The target is the molybdopterin-guanine dinucleotide biosynthesis protein B (MobB) domain-containing protein from Acidobacteriota.

Target sequence: MRQIVVGGHTRNIGKTTLVAGLIRELEPLGWTAVKITQYGHGICSLDGEPCGCAPREHAFVLTEELDAAGASDTSRLLAAGARRSLWLRVREGQLAPALPLLRKALARDEWVIFESNSIMEFVEPDLYIAVLDPSRSDFKDSSRKFLDRVDAFVAAESRAGRMAWPDAAWRPRAGVPQFFLPRAGTLTPEICRFVRSKLDLPEAGVVSGLRAPLAEKRSSRVRTE

Starting minibinder, 63 residues: MSSYTPVYLKGGFIPIGEIDTKEDLLEAKKLHKGYKVLAYPDEEFGYDREEILRAIDEAIARL

This is the structural model for those sequences.
């Protein structure tokens, strides 16, 4: 299983847009998208997620999105070309009990992308990207835990064109790239090259970049003796 | 205290969580109508979505 994690601020600024962009860019791989939403005290998330879908009676619920035309974030990911778009809604503190069932649901998936910060406690992904809002300085403690494990920072383009770090004293590790996501949410060539390099994938537009007929056939001819 | 309003399927029934009220059944219906439910705590669903929705409607009718 190859894994991307996209996290960042608790507010839903650009995370779903970046995940959708990655799915579109890498669509032939057949991504399963997993959004993880945590709820405190049975109330809706403050990060701009639609309210009213929180489970009342369960510590968690795992669902598959059925409607690519819907308004939900999971609908957006399905419309972007995800093979499956899953939503794990979980009461704060209950992610660990949900993991065995999530792992079972993902047992046959080769390519999984998470929209989550908290999953980083339980996985070692191939790529962890943090999305920042340069207009905001608030970071929740859960987002701060994993900042030293970030492989790249992505921010929505700001008026100043600069990354706003969550703490004046904090610095990213040397060599961690910083990218800006255009307002339209289309990935730049820089982001695409970086992601493909980290996943050991060919550059976009190379004939061998398609998964189904060319990648499978070429891989077989190369590997057979 | 938790109690269950049983939801009957062909050949038996299963509880759909801790359902105490009509509002809880309506919430379960909304969830199963909008999504394919893969798991709850301590339960894995292998039942057909249309069967579960029908069973929820029958349980609501009994209240």
């Amino acid at each position: 299983m190859r894994q991307i994690v996209v996290g960042g601020h608790t507010r839903n600024i650009g995370k779903t847009t970046l995940v959708a962009g990655l799915i579109r860019e890498l669509e032939p791989l057949g991504w399963t998208a997993v959004k993880i939403t945590q709820y405190g005290h049975g109330i809706c998330s403050l990060d701009g997620e639609p309210c009213g879908c929180a489970p009342r009676e369960h510590a968690f619920v795992l669902t598959e999105e059925l409607d690519a035309a819907g308004a939900s974030d999971t609908s957006r990911l399905l419309a972007a070309g995800a093979r499956r778009s899953l939503w794990l809604r979980v009461r704060e503190g209950q992610l660990a009990p949900a993991l065995p069932l999530l792992r079972k649901a993902l047992a046959r998936d080769e390519w999984v992308i998470f929209e989550s910060n908290s999953i980083m406690e339980f996985v070692e992904p191939d790529l962890y990207i943090a999305v920042l809002d340069p207009s905001r300085s608030d970071f929740k403690d859960s987002s701060r835990k994993f900042l030293d494990r970030v492989d790249a920072f992505v921010a929505a383009e700001s008026r100043a064109g600069r990354m706003a770090w969550p703490d004046a004293a904090w610095r990213p590790r040397a060599g961690v790239p910083q990218f800006f996501l255009p307002r339209a949410g289309t990935l730049t060539p820089e982001i695409c090259r970086f992601v493909r390099s980290k996943l050991d994938l060919p550059e976009a537009g190379v004939v061998s970049g398609l998964r189904a007929p060319l990648a499978e056939k070429r891989s077989s001819r190369v590997r057979t003796e | 205290m938790s109690s269950y309003t049983p939801v009957y399927l062909k050949g038996g029934f299963i509880p759909i969580g801790e359902i105490d009220t009509k509002e809880d059944l309506l919430e379960a219906k909304k969830l199963h109508k909008g999504y394919k439910v893969l798991a709850y705590p301590d339960e894995e669903f292998g039942y057909d979505r249309e069967e579960i929705l029908r069973a929820i409607d029958e349980a609501i009718a009994r209240l």

Every structure and binding outcome described here is a computational prediction, and none has been measured.

When you put serine in place of Thr21 and glutamate in place of Lys36 into the binder, predicted affinity for the target holds. Binder position 21 lies in a loop and makes no lasting target contact with either side chain. At strand position 36, lysine and glutamate both form a backbone hydrogen bond with target Glu64 and rest against target Leu66. The charge reversal is probably tolerated because neither contact needs a charge. The starting design remains the best so far.

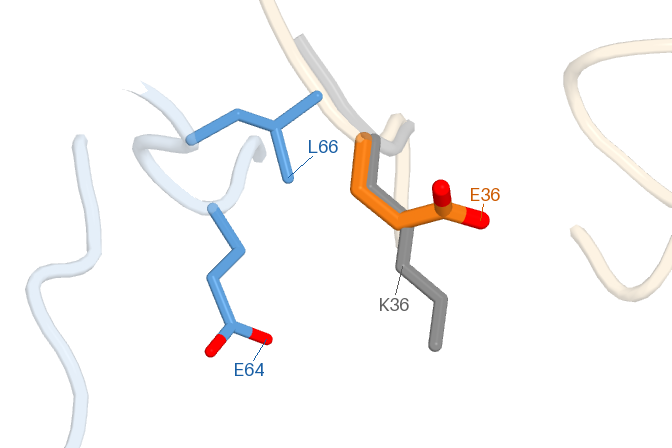
Glutamate (orange) in place of binder Lys36 (gray), with target Glu64 and Leu66 (blue). Only one of the repeated predictions is pictured each time, with dashes for its possible hydrogen bonds; only those that persist from model to model count as bonds in the text.

Once proline in place of Val37 and tyrosine in place of Glu44 are introduced, the design becomes a weaker binder in the prediction. Binder Val37 originally lies against target Thr63, and loop residue Glu44 forms a salt bridge with target Lys104. The variant cannot be placed reliably on the target, so its contacts are unknown. Proline may distort the strand and tyrosine lacks the charge for the bridge, but the effects cannot be separated. Neither change is kept.

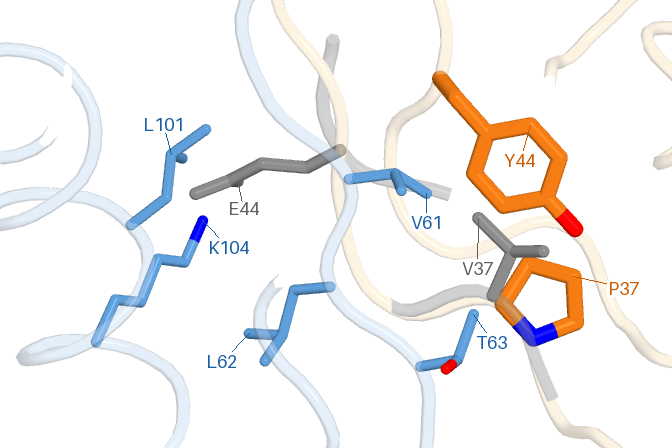
Proline in place of binder Val37 and tyrosine in place of Glu44, with target residues including Thr63 and Lys104.

Note: phenylalanine in place of Arg49 is expected to weaken the complex with the target. The arginine reaches from the binder's second helix to target Leu66. Although phenylalanine seems a natural partner for leucine, no dependable bound arrangement emerges. Perhaps a rigid ring cannot follow the path of the long, flexible arginine, which stays.

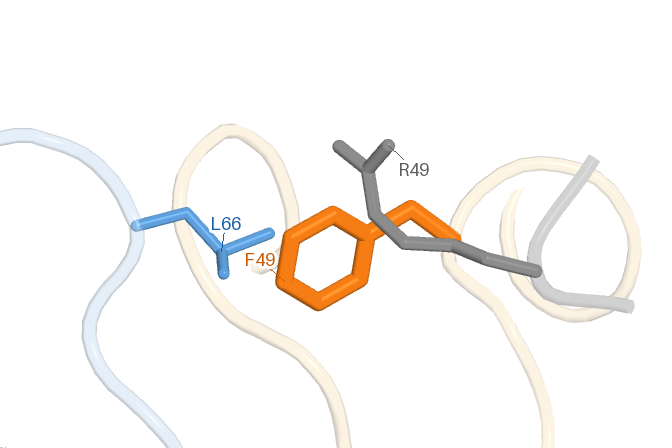
Phenylalanine in place of binder Arg49, with target Leu66.

When you put glutamate in place of Tyr40 and glycine in place of Arg49, computed affinity falls. Binder Tyr40, on the third strand, had leaned on target His58 and Val61, and Arg49 on target Leu66. This variant's placement is also uncertain. Losing either contact could matter, as could glycine's tendency to loosen a helix. Both changes are dropped.

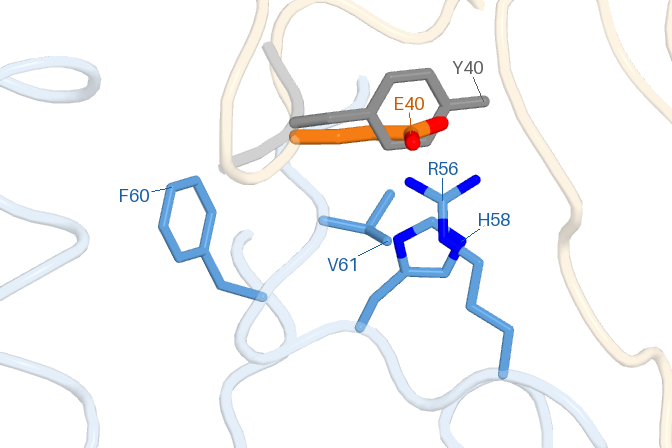
Glutamate in place of binder Tyr40, with target Arg56, His58, Phe60 and Val61.

Once arginine is introduced in place of Gly34, the design is predicted to become a far tighter binder. The glycine, at the end of the first helix, only grazes target Glu65 and Leu66. Arginine lies along target Glu65 and Asp67, forms a salt bridge with Glu65, and makes hydrogen bonds to target Ser72 and, backbone to backbone, Leu66. A long, positive side chain appears well matched to this acidic patch.

The binder also shifts. Its Tyr8 gains a hydrogen bond to target Arg89, and its Phe13 meets target Val61. Binder Asp24 loses its salt bridge with target Arg56, while binder Lys36 and Tyr40 come away from target Leu66 and Val61, respectively. This variant becomes the best design so far.

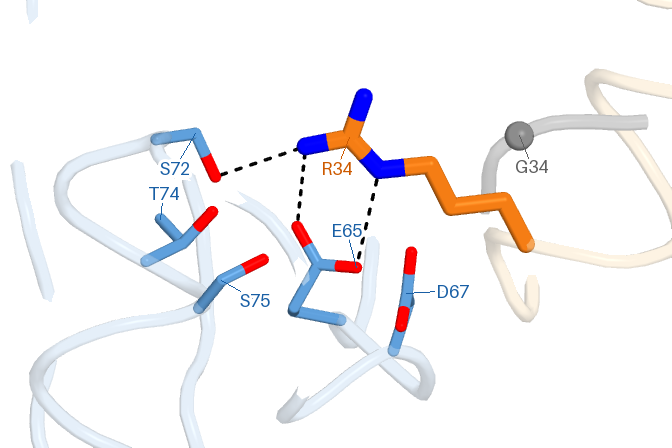
Arginine in place of binder Gly34, with target residues including Glu65, Asp67 and Ser72.

Note: arginine in place of Phe13, together with proline in place of Val37, is expected to weaken the complex greatly. The ring of Phe13, on the binder's second strand, sits against target His58 and Val61, whereas arginine only skims target Glu57 and His58. Binder position 37 has marginal contact with target Leu62 and Thr63 before and after. Lost aromatic packing, a strand strained by proline, or both may outweigh the packing gained elsewhere. Neither change carries forward.

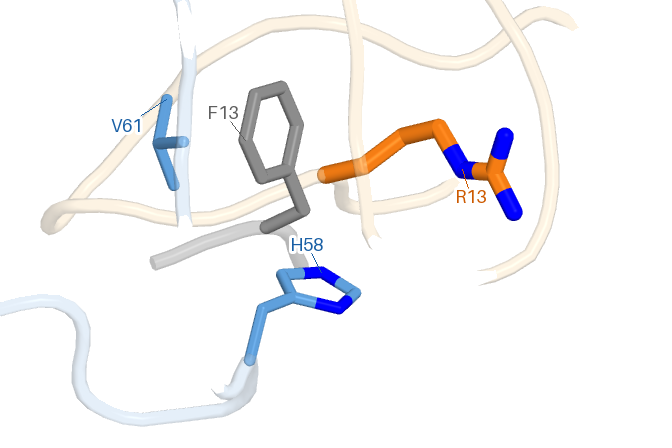
Arginine in place of binder Phe13, with target His58 and Val61.

When you put glutamate in place of Arg34 and glutamine in place of Lys36, modelled affinity falls. Binder Glu34 keeps the hydrogen bonds to target Leu66 and Ser72, but the salt bridge with target Glu65 gives way to two neighbouring negative charges. Binder Gln36 keeps the backbone bond to target Glu64 and adds contact with Leu66. Charge reversal at position 34 is the likelier cause, though it is not tested alone. Both changes are set aside.

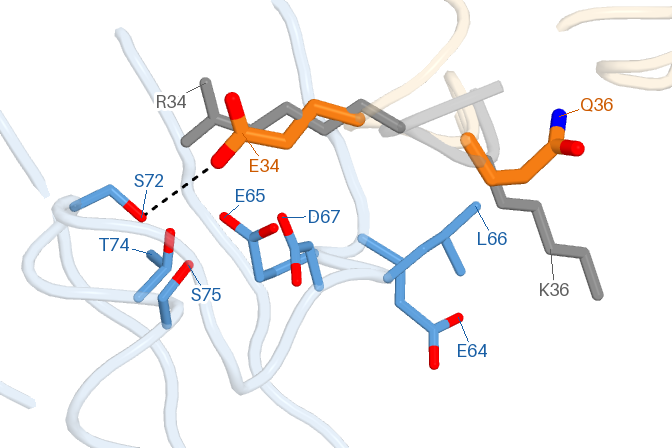
Glutamate in place of binder Arg34 and glutamine in place of Lys36, with target residues including Glu64, Glu65, Leu66 and Ser72.

Once valine in place of Arg34 and arginine in place of Ala39 are introduced, predicted binding becomes weaker. Valine retains the backbone bond to target Leu66 and contact with Asp67, but loses the links to target Glu65 and Ser72. On the third strand, binder Ala39 had made a backbone bond with target Leu62 and nestled against Leu101. Arginine loses that bond and hardly meets Leu101, and binder Glu44 loses its salt bridge with target Lys104. The site may be too cramped for arginine, but either change could be responsible, and neither is kept.

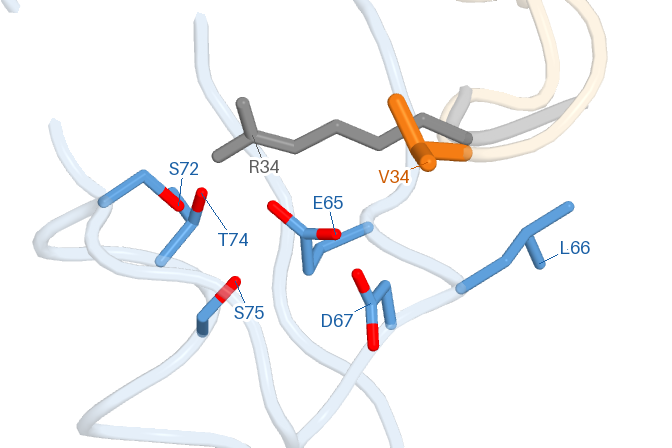
Valine in place of binder Arg34, with target residues including Glu65, Leu66, Asp67 and Ser72.

Note: tyrosine in place of Lys36 is expected to weaken the complex. Tyrosine preserves the backbone bond to target Glu64 and even adds contact with target Leu66, so the contacts do not explain the result. The binder keeps Lys36.

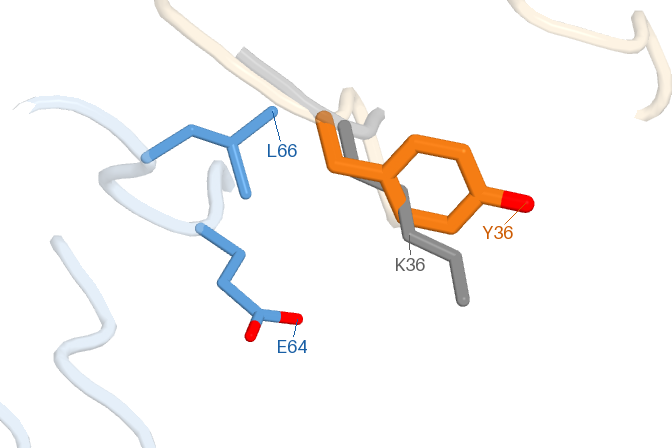
Tyrosine in place of binder Lys36, with target Glu64 and Leu66.

When you put histidine in place of Gly12, predicted affinity stays about the same. The glycine, on the binder's second strand, just brushes target His58, and histidine finds no consistent partner. Binder Leu38 gains contact with target Thr63, with no evident benefit. The best design so far is unchanged.

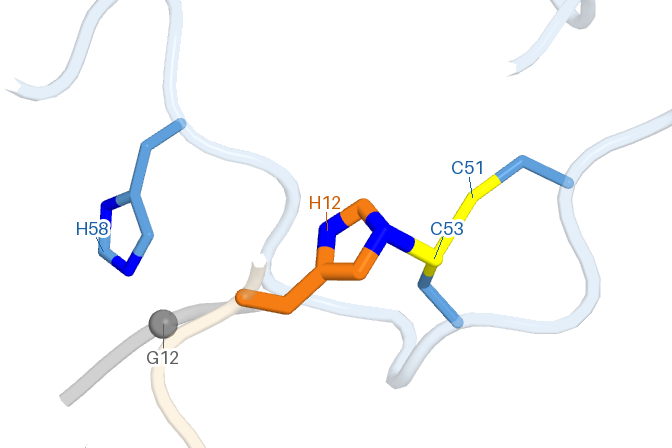
Histidine in place of binder Gly12, with target Cys51, Cys53 and His58.

Once isoleucine is introduced in place of Pro41, the design is computed to be a weaker binder. The proline, in the loop after the third strand, fits against target His58, Ala59 and Phe60. Isoleucine gains a backbone hydrogen bond with Phe60 but gives up that fit, and the bond alone apparently does not compensate. The change is dropped.

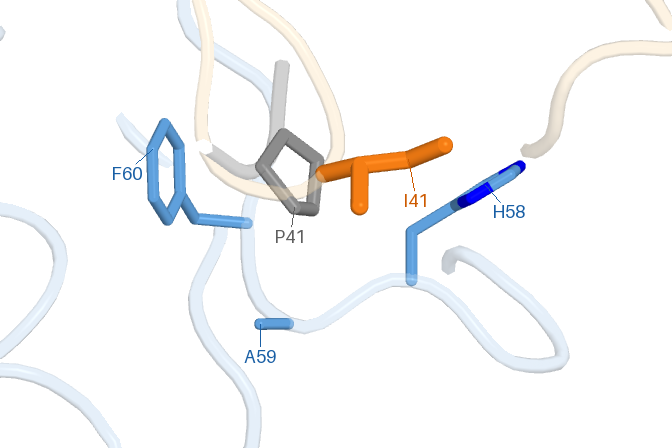
Isoleucine in place of binder Pro41, with target His58, Ala59 and Phe60.

Note: methionine in place of Gly12, with glutamate in place of Tyr40, is expected to weaken the complex. Methionine makes only glancing contact with target Arg56 and His58. Binder position 40 scarcely reaches target Phe60 and Leu101 with either side chain, so the contacts offer little explanation. Trading a ring for a charge near these nonpolar residues may be costly. Neither change is kept.

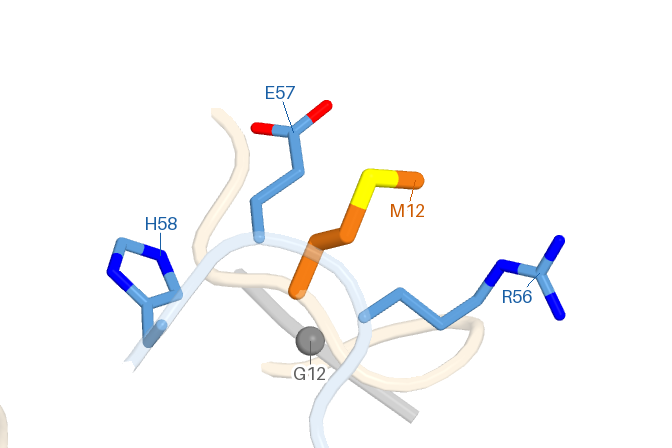
Methionine in place of binder Gly12, with target Arg56, Glu57 and His58.

When you put leucine in place of Arg34 and glutamine in place of Tyr35, predicted affinity falls. Like valine, leucine keeps the contacts with target Leu66 and Asp67 but loses those with Glu65 and Ser72. Binder Tyr35, on the third strand, had covered target Thr63 and Glu65, while glutamine engages only Thr63, adding a hydrogen bond to it. The result fits a preference for arginine at position 34, although losing the ring may contribute. Both changes are discarded.

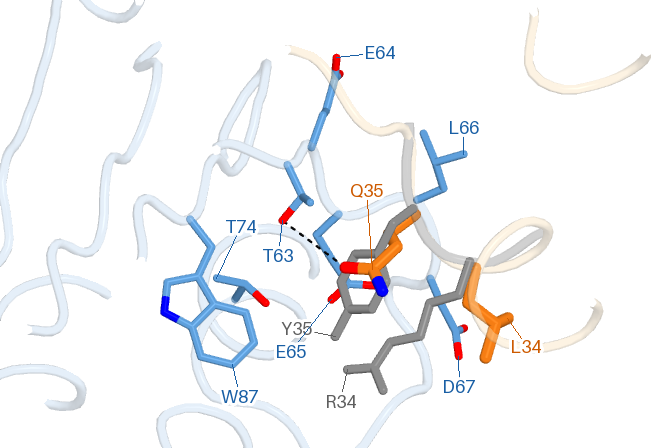
Leucine in place of binder Arg34 and glutamine in place of Tyr35, with target residues including Thr63, Glu65, Leu66 and Asp67.

Once aspartate is introduced in place of Pro41, the design is predicted to become a tighter binder. Like isoleucine, aspartate has the backbone NH that proline lacks and forms a backbone bond with target Phe60. It also stays against target His58 and makes hydrogen bonds to that residue and to the backbone of target Ala59. These extra polar contacts probably explain the difference from isoleucine. Binder Tyr40 also returns to target Val61. This variant, carrying Arg34 and Asp41, becomes the best design so far.

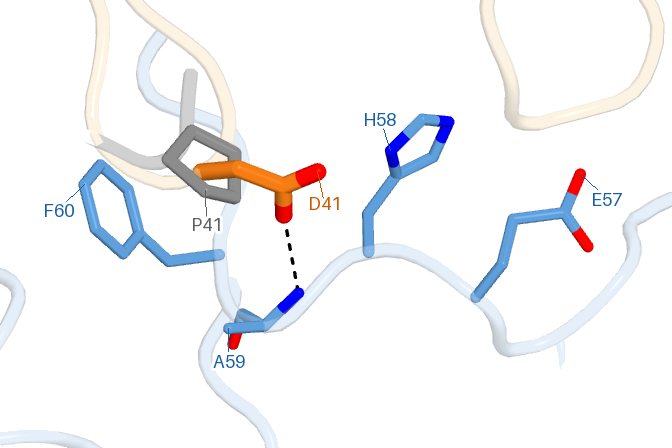
Aspartate in place of binder Pro41, with target Glu57, His58, Ala59 and Phe60.

Note: lysine in place of Gly12, with valine in place of Ile52, is expected to strengthen the complex. Lysine lies against target Glu57 and forms a salt bridge with it, which neither histidine nor methionine does. Binder position 52, in the second helix, has no persistent target contact before or after. The salt bridge is the more plausible cause, but an effect of valine within the binder cannot be excluded. Both changes are kept.

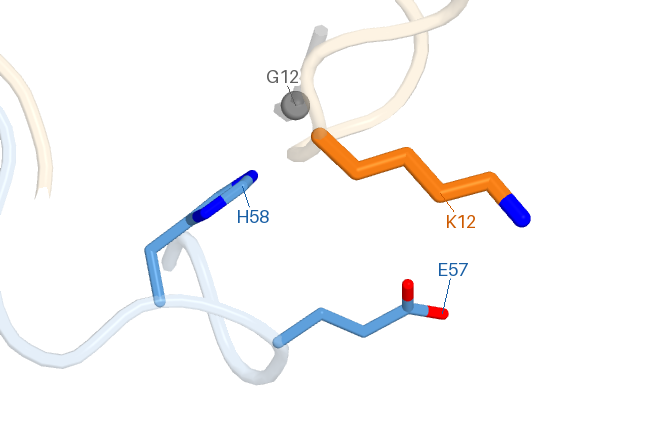
Lysine in place of binder Gly12, with target Glu57 and His58.

The best design overall combines Lys12, Arg34, Asp41 and Val52. It is predicted to bind far better than the starting design, and its interface is modelled with confidence.

Final sequence: MSSYTPVYLKGKFIPIGEIDTKEDLLEAKKLHKRYKVLAYDDEEFGYDREEVLRAIDEAIARL

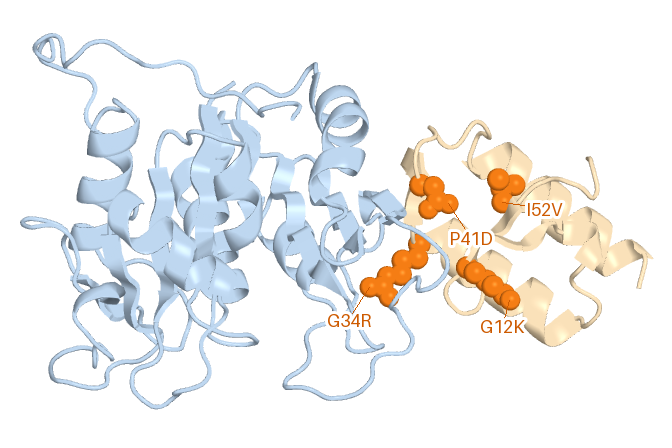
The whole final complex, with the target in pale blue, the binder in pale orange and the side chains that differ from the start as orange spheres.

For this target, the predictions favor a binder strand that pairs with the target's own, through backbone bonds from binder Lys36 to target Glu64 and from binder Leu38 and Ala39 to target Leu62. At one end they favor a long, positive side chain at position 34, facing target Glu65 and Ser72. At the other they favor a short hydrogen bond acceptor, aspartate, at position 41, beside target His58 and Ala59.

With less certainty, since these positions change alongside others, they favor lysine at binder position 12 for target Glu57, aromatic rings at 13 and 40 for target His58 and Val61, tyrosine at 35 for target Thr63, Glu65 and Trp87, a small residue at 39 for target Leu101, and glutamate at 44 for target Lys104.

In the binder, the predictions argue against tyrosine at 36, isoleucine at 41, and phenylalanine in place of Arg49, which contacts target Leu66. The paired changes also suggest avoiding acidic or aliphatic residues at 34, proline at 37, arginine at 13 or 39, and glutamate at 40.